# Substitutions in a minibinder against flagellar brake protein YcgR

The starting design is a 63-residue minibinder whose five strands and connecting loops lie against the flagellar brake protein YcgR. Every structure and outcome here is computed, and none has been confirmed by experiment.

Target: MQSSPPSLGTENQHPFQVDSRREIIALMRGLKESNQFISMMISGGAEIFITTVIDVDDTNNLLVIDCAPGQLANQRMIEAPRVYFEGLLDKISIQFSSSSIQNTSIDGRPALQLAIPTSLIRLQRREYYRINTPLSNPIRCTIPLDEDTGIESVQISLVDISCGGIALLDDRKILGNEIGTIYENCKIDLPATGMINVSLQIRSTQDLILLNGKSNRRLGCQFINLSSAVLASIQRYIMKLERERNAKLAGRI

Starting design: MKQKIYLGEIEIDGVMFPAEITIYESNEPPIISIEIEQIIRIWFYRNRDGEYGVNVQELYDVR

Predicted structure:
């Protein structure tokens, strides 16, 4: 998972922004032709509906999408000041927004229309493959905390790892969840590979529910200034996990 | 709010795989996605005629 700090210059231009109409129409047609599910979100993600692209009308500058199944849900999309969309095309995230949602009809069935976006974000969803770590007997990350907390360190369970970072389950909500917060000198004992020392930066936070019904908080963390030796250790561990998964599928464990 | 995210495991051919289940409760009926090993995402939905459908997305190319 990657985030960028604000950059100097005009309007903090996003490095993956696409402004070419020809490219945008091609991306919209790609979503239609592969029948990709697209999320549409309002109120900062408080409501999310799943839709698809039905038609791309270049001549009239319209994108037609399937409506939400309920009239109330549909009306909320139309009335929203801005609706945010995210889809996946060939493993690449396509993100855009609209304030022009209206009712329409296509082939005699209700639908929604919006103006074709004038810009969008085309972002490689992940630079590195992430592999899940065991949930039973989990790997733990020991994270030093400031003396102001009264706690010298905490152990927080991992749920996945990649060459670029880890995801942590902070069930007691001890860590600060502010995006950009850095924790230095974190220690992870990778089974059969050894102890590593890493610095972590919080990139995302997400509420989730474990199967036992307990709420939890998942923190997406990026490795900062990772040495070649530590990266090699992480790569070896990921390969070990992949081999174990493949052996498990083949019935060898 | 209108999506709930569950972290757990799913059994495929007798083998347990880590999975993330998202329920999109704002759709009627709810739409469910299951992301398995962060490699594939399977969508379960009902169309307007009440028929179930499945859609599969590859998230990572495992070869």
């Amino acid at each position: 998972m990657q985030s960028s700090p604000p950059s100097l210059g005009t309007e903090n231009q996003h490095p993956f922004q696409v402004d070419s109409r020809r490219e945008i129409i091609a991306l919209m047609r790609g979503l239609k032709e592969s029948n990709q599910f697209i999320s549409m979100m309002i109120s900062g993600g408080a409501e999310i509906f799943i839709t698809t692209v039905i038609d791309v009308d270049d001549t009239n500058n319209l994108l037609v999408i399937d409506c939400a199944p309920g009239q109330l849900a549909n009306q909320r999309m139309i009335e929203a000041p801005r609706v945010y969309f995210e889809g996946l095309l060939d493993k690449i995230s396509i993100q855009f927004s609209s304030s022009s949602i209206q009712n329409t009809s296509i082939d005699g069935r209700p639908a929604l229309q919006l103006a074709i976006p004038t810009s969008l974000i085309r972002l490689q969803r992940r630079e590195y493959y992430r592999i899940n770590t065991p949930l039973s007997n989990p790997i733990r990350c020991t994270i030093p905390l400031d003396e102001d907390t009264g706690i010298e360190s905490v152990q927080i369970s991992l749920v996945d790892i990649s060459c670029g970072g880890i995801a942590l389950l902070d069930d007691r909500k001890i860590l600060g969840n502010e995006i950009g917060t850095i924790y230095e000198n974190c220690k992870i004992d990778l089974p059969a590979t050894g102890m590593i020392n890493v610095s972590l930066q919080i990139r995302s936070t997400q509420d989730l529910i474990l199967l036992n019904g307990k709420s939890n908080r998942r923190l997406g963390c990026q490795f900062i200034n990772l040495s070649s030796a530590v990266l090699a250790s992480i790569q070896r561990y990921i390969m070990k996990l992949e081999r174990e998964r493949n052996a498990k599928l083949a019935g060898r464990i | 709010m209108k999506q709930k995210i569950y972290l757990g495991e799913i059994e495929i051919d007798g083998v347990m795989f880590p999975a993330e289940i998202t329920i999109y409760e704002s759709n009627e009926p709810p739409i469910i996605s299951i992301e398995i090993e962060q490699i594939i995402r399977i969508w379960f939905y009902r169309n307007r005629d009440g028929e179930y459908g499945v859609n599969v997305q590859e998230l990572y190319d495992v070869r």

The binder's first strand pairs with a target strand through backbone hydrogen bonds to I209. Binder Y24, I31, W43 and Y45 cover a hydrophobic patch of target F37, I48 and I50. Binder E20, R48 and E58 form salt bridges with target R218, D66 and K91, respectively. Each mutant is made from the best design so far, the incumbent, and compared with it.

1. Should the binder carry V15E/Y24D, its predicted affinity falls sharply. In strand 2, V15 rests on target K248, and Y24 on target I48 and I50. The mutant cannot be placed reliably, but a carboxylate is probably a poor partner for two isoleucines.

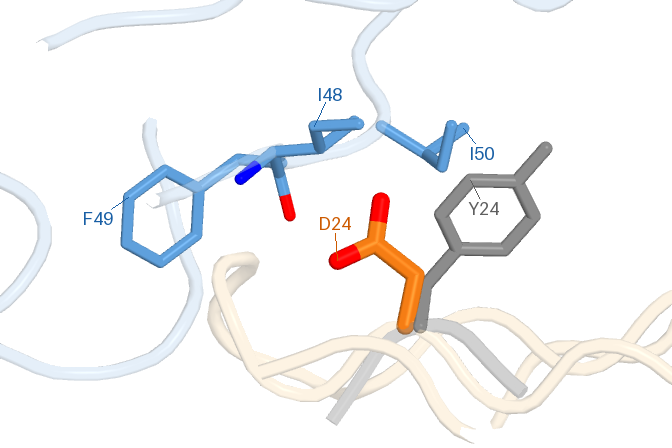
Y24D laid onto the earlier pose, with the old side chain gray, the new one orange, and target I48, F49 and I50 blue. Throughout, dashed lines are the polar contacts of just the one model drawn; the text goes by what most predictions agree on, which may be fewer bonds.

2. E20K/Q38D is predicted to underperform the incumbent. E20 in strand 2 pairs with target R218, while loop residue Q38 hydrogen-bonds to target R126 and D160. Either substitution could bring like charges together, though the new pose is uncertain.

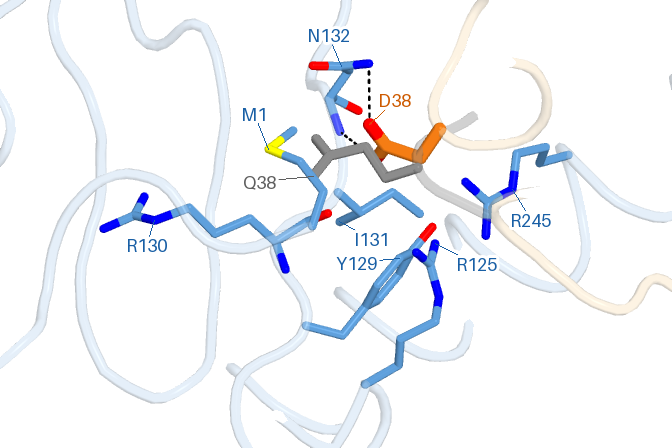
Q38D near target Y129, R130 and N132.

3. The model suggests that Y6R/L59M lowers affinity. Y6 in strand 1 lies against target I209, and loop residue L59 grazes target L88 and K91. Arginine may cover isoleucine less well than a ring does, but no dependable pose supports this.

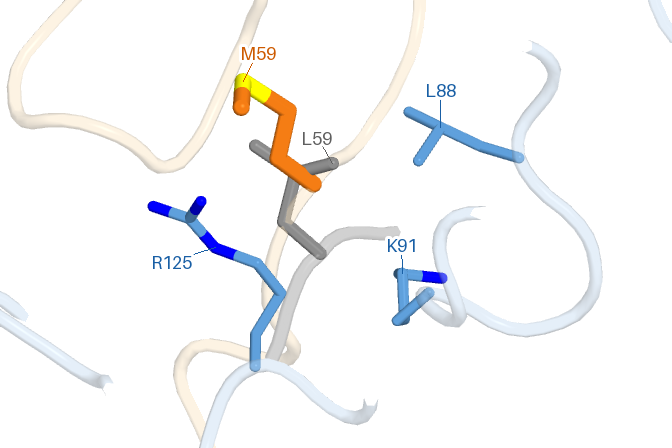
L59M near target L88, K91 and R125.

4. For Y24D/Y60E, the expectation is much weaker binding. The rings that met target I48 and I50 and, from loop position 60, target Y129 both become acids, and the placement is unresolved. Two large losses now share Y24D, which implicates it without isolating it.

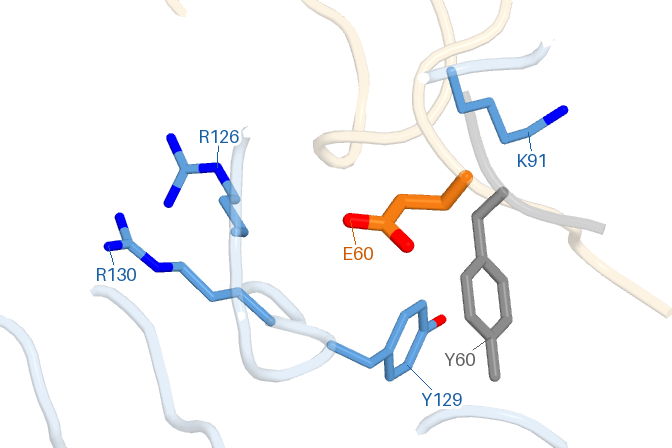
Y60E near target K91, R126, Y129 and R130.

5. The binding prediction for G8E/Q38D is a loss. G8 in strand 1 barely reaches target L135 and L211, unpromising neighbors for an acid, and D38 might again repel target D160. Without a trustworthy pose, both explanations remain conjecture.

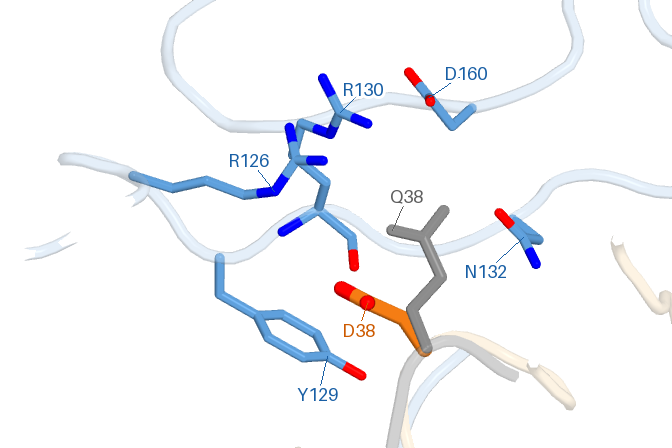
Q38D near target R126, R130 and D160.

6. With I5L/N27I, modelled affinity falls. I5 sits in the paired strand against target Q206 and L208, and loop residue N27 hydrogen-bonds to the backbone of target I50. The new contacts are unknown, but leucine favors strands less than isoleucine does, and I27 has no polar side chain.

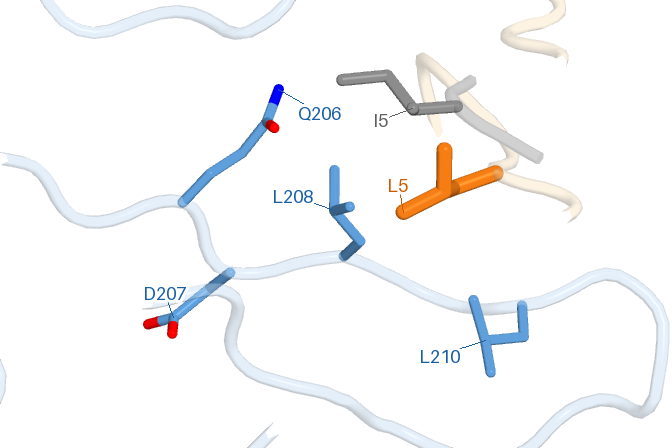
I5L near target Q206, D207 and L208.

7. E9F trails the incumbent in computed binding. E9 in strand 1 only brushes target L211, and the mutant has no reliable placement, so the contacts leave this loss unexplained.

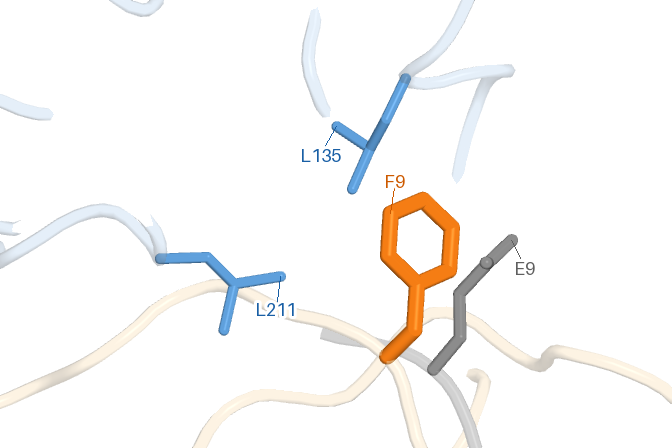
E9F near target L135 and L211.

8. The model suggests that M16K/P18N leaves affinity far higher. In strand 2, K16 keeps the backbone hydrogen bond to target K248. N18 still meets target N132, and adds packing with L135 and a hydrogen bond to the T133 backbone. Binder L7 and E9 gain hydrogen bonds to target L211 and S136. Replacing proline plausibly helps the sheet settle, though neither substitution is tested alone. Both are carried forward.

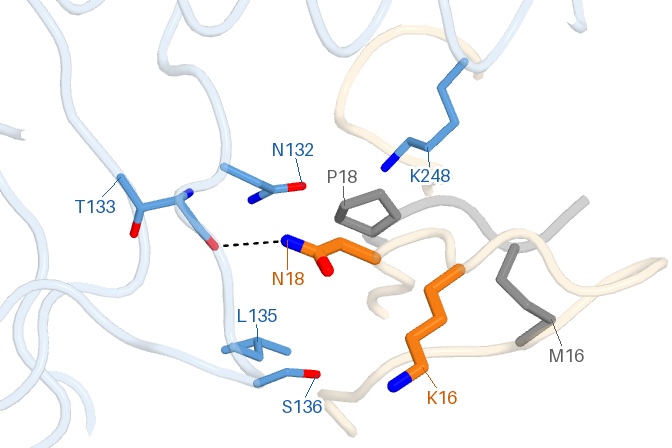
P18N and M16K near target N132, T133, L135 and K248.

9. The L7F/N27Q mutant is expected to bind worse. F7 in strand 1 adds contact with target L135 and V159, and Q27 with target F49 and P69. Meanwhile, binder E9 and E28 lose target L135 and P69, so the larger side chains may simply displace their neighbors.

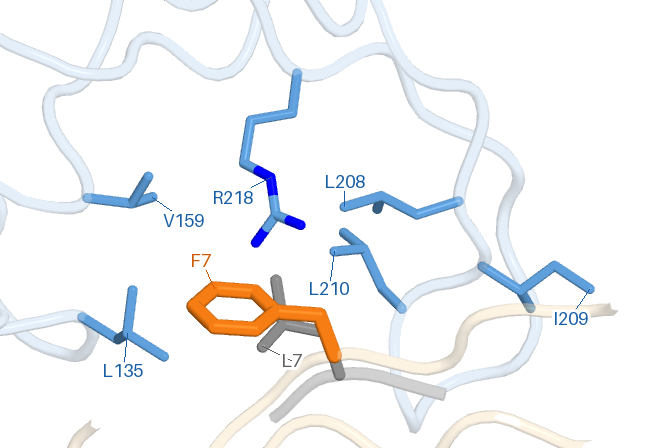
L7F near target L135, V159 and L208.

10. The computed verdict on N18S/I39N is a loss. Serine gives up target L135 and the hydrogen bond to T133, while N39 in strand 4 nearly loses touch with target R245 and L249. Either the shorter reach or the lost hydrophobic packing could be responsible.

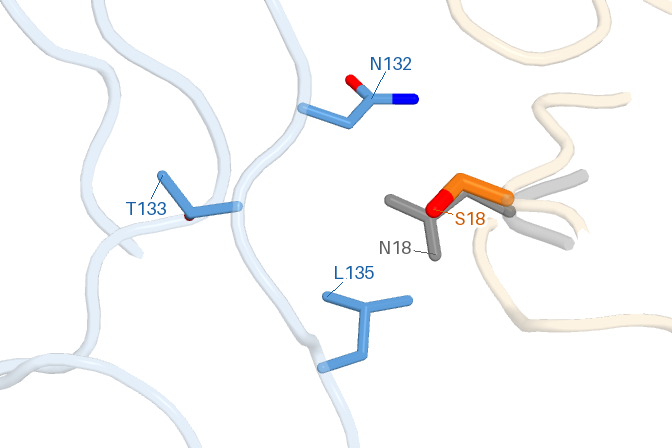
N18S near target N132, T133 and L135.

11. Should the binder carry L59F, its predicted affinity drops. The ring settles against target L88, which leucine only skimmed along with K91, R125 and Y128. These contacts do not explain the decline.

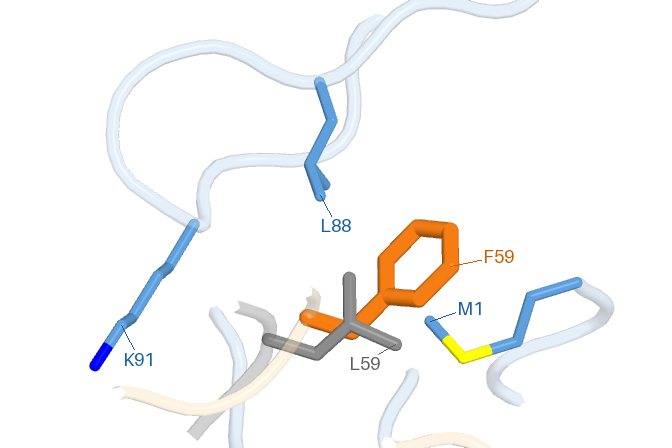
L59F near target L88 and K91.

12. V62H underperforms the incumbent in the model. The loop valine rests on target N246, whereas histidine hardly reaches it, and binder Q38 loses a hydrogen bond to the backbone of target N132. The bulkier, more polar ring may fit poorly beside this target helix.

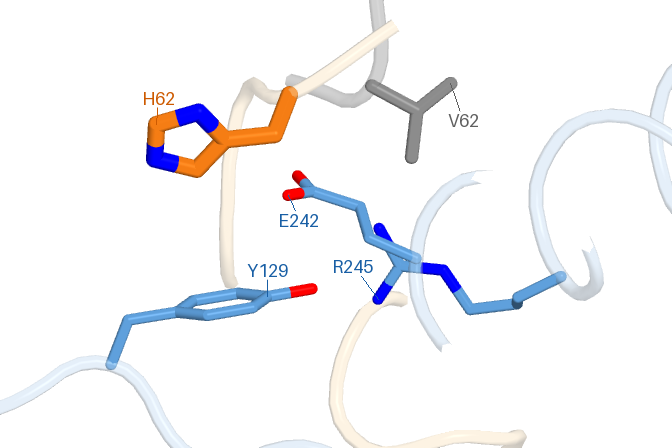
V62H near target Y129, E242 and R245, with the old binder laid onto the new pose.

13. The model suggests that E37D leaves affinity lower. This loop residue keeps its salt bridge with target K248 and adds hydrogen bonds to target N132 and R245. However, binder Y24 and N27 lose hold of target I50, so the shorter acid may shift the binder at a cost elsewhere.

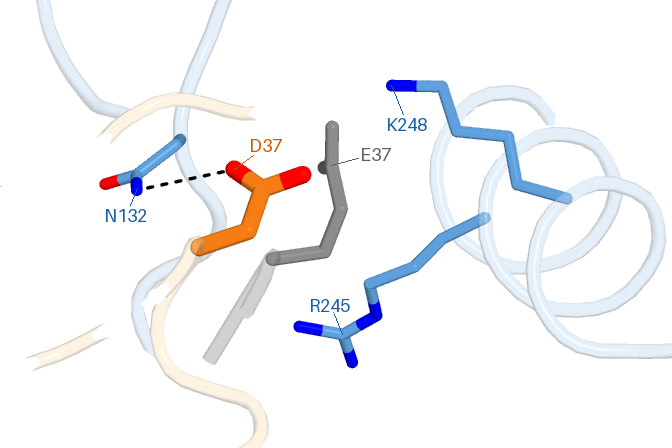
E37D near target N132, R245 and K248.

14. For N27Y/V62A, the expectation is tighter binding. Y27 preserves the hydrogen bond to the target I50 backbone and adds packing against target P69, while A62 largely withdraws from target N246. Aromatic rings suit proline, making tyrosine the likelier contributor, although the pair is not separated. This mutant becomes the incumbent.

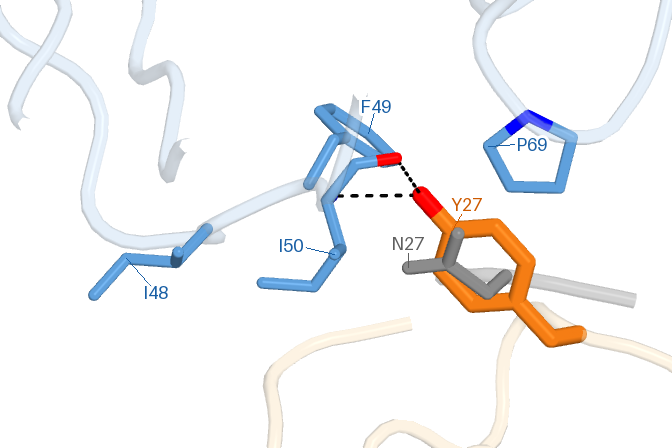
N27Y near target F49, I50 and P69.

15. The binding prediction for Q38N is essentially no change. Hydrogen bonds to target N132 and D160 give way to one with the target R130 backbone and packing against Y129, apparently an even trade. The incumbent keeps Q38.

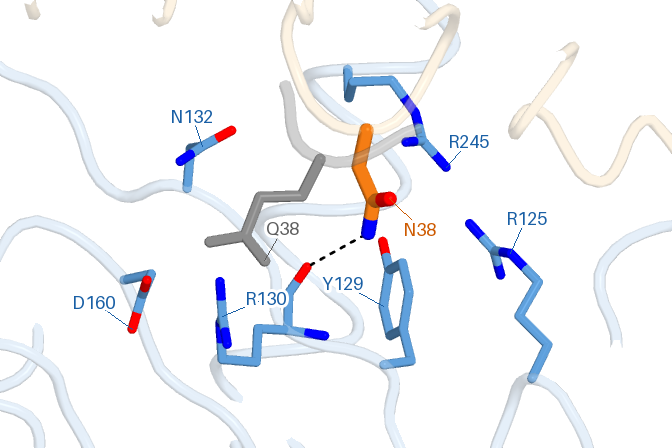
Q38N near target Y129, R130, N132 and D160.

16. With Y27Q/E58D, modelled affinity falls steeply. D58 in strand 5 retains the salt bridge with target K91. Q27 still touches target I50 and P69 but loses the hydrogen bond, and binder M1 and Q3 lose theirs to target residues 46–48. Removing the ring may loosen this whole edge, though E58D could contribute.

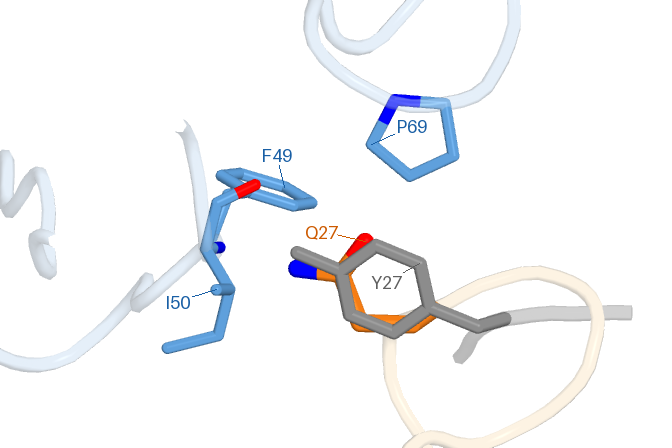
Y27Q near target F49, I50 and P69.

17. W43Y is predicted to outperform the incumbent. Tyrosine in strand 4 covers target F37 and I50 as tryptophan did, and binder N55 gains hydrogen bonds to the backbone of target N35 and F37. The smaller ring perhaps lets the adjacent strand approach more closely. The substitution is kept.

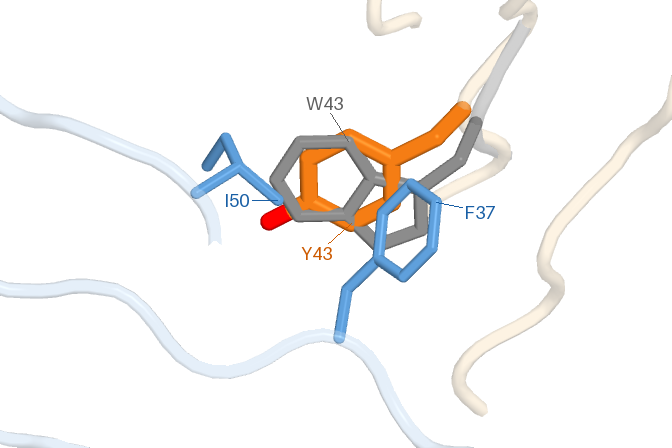
W43Y near target F37 and I50.

18. The model suggests that S26R/Y43K leaves affinity far lower. Loop residue R26 trades a hydrogen bond to target E47 for a salt bridge, but approaches the like charge of target R76. K43 loses target I50, and binder N55 loses its bond to target F37. Repulsion and lost aromatic packing may both matter.

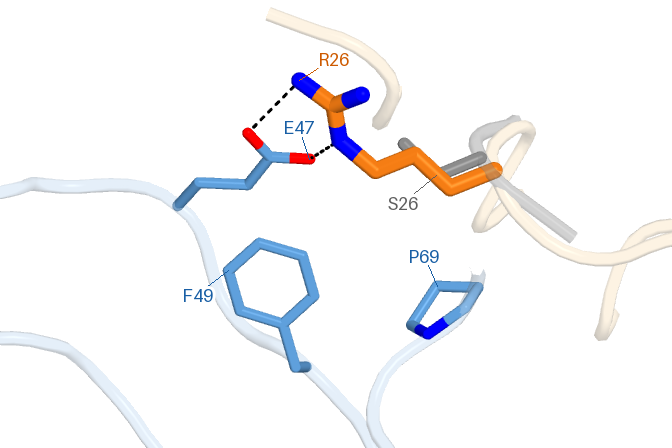
S26R near target E47, F49 and P69.

The best design is mutant 17, which carries M16K/P18N/N27Y/W43Y/V62A. Its interface is modelled with confidence, and it is predicted to bind far better than the start.

Final design: MKQKIYLGEIEIDGVKFNAEITIYESYEPPIISIEIEQIIRIYFYRNRDGEYGVNVQELYDAR

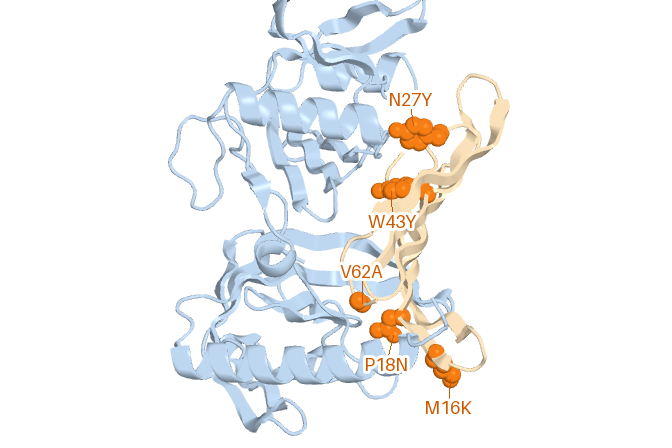
The final complex, with the target pale blue, the binder pale orange, and side chains that differ from the start as orange spheres.

Against YcgR, the predictions favor a binder whose I5 and L7 pair with the target backbone at I209 and L211, and whose tyrosines at 24, 27 and 43 cover target F37, I48, I50 and P69. They also favor asparagine at 18, alongside K16, to reach the target T133 backbone, and a hydrophobic residue at 39 against target R245 and L249. Glutamates at 20, 37 and 58 meet target R218, K248 and K91, and either neutral amide serves at 38. Many of these preferences come from paired substitutions and remain inferences.

The predictions disfavor charged side chains on the hydrophobic patch at binder positions 24 and 43, an acid at 38, a shortened acid at 37, and added bulk at 9, 59 or 62. A new local contact is a poor guide by itself, since several mutants gain one and still lose predicted affinity.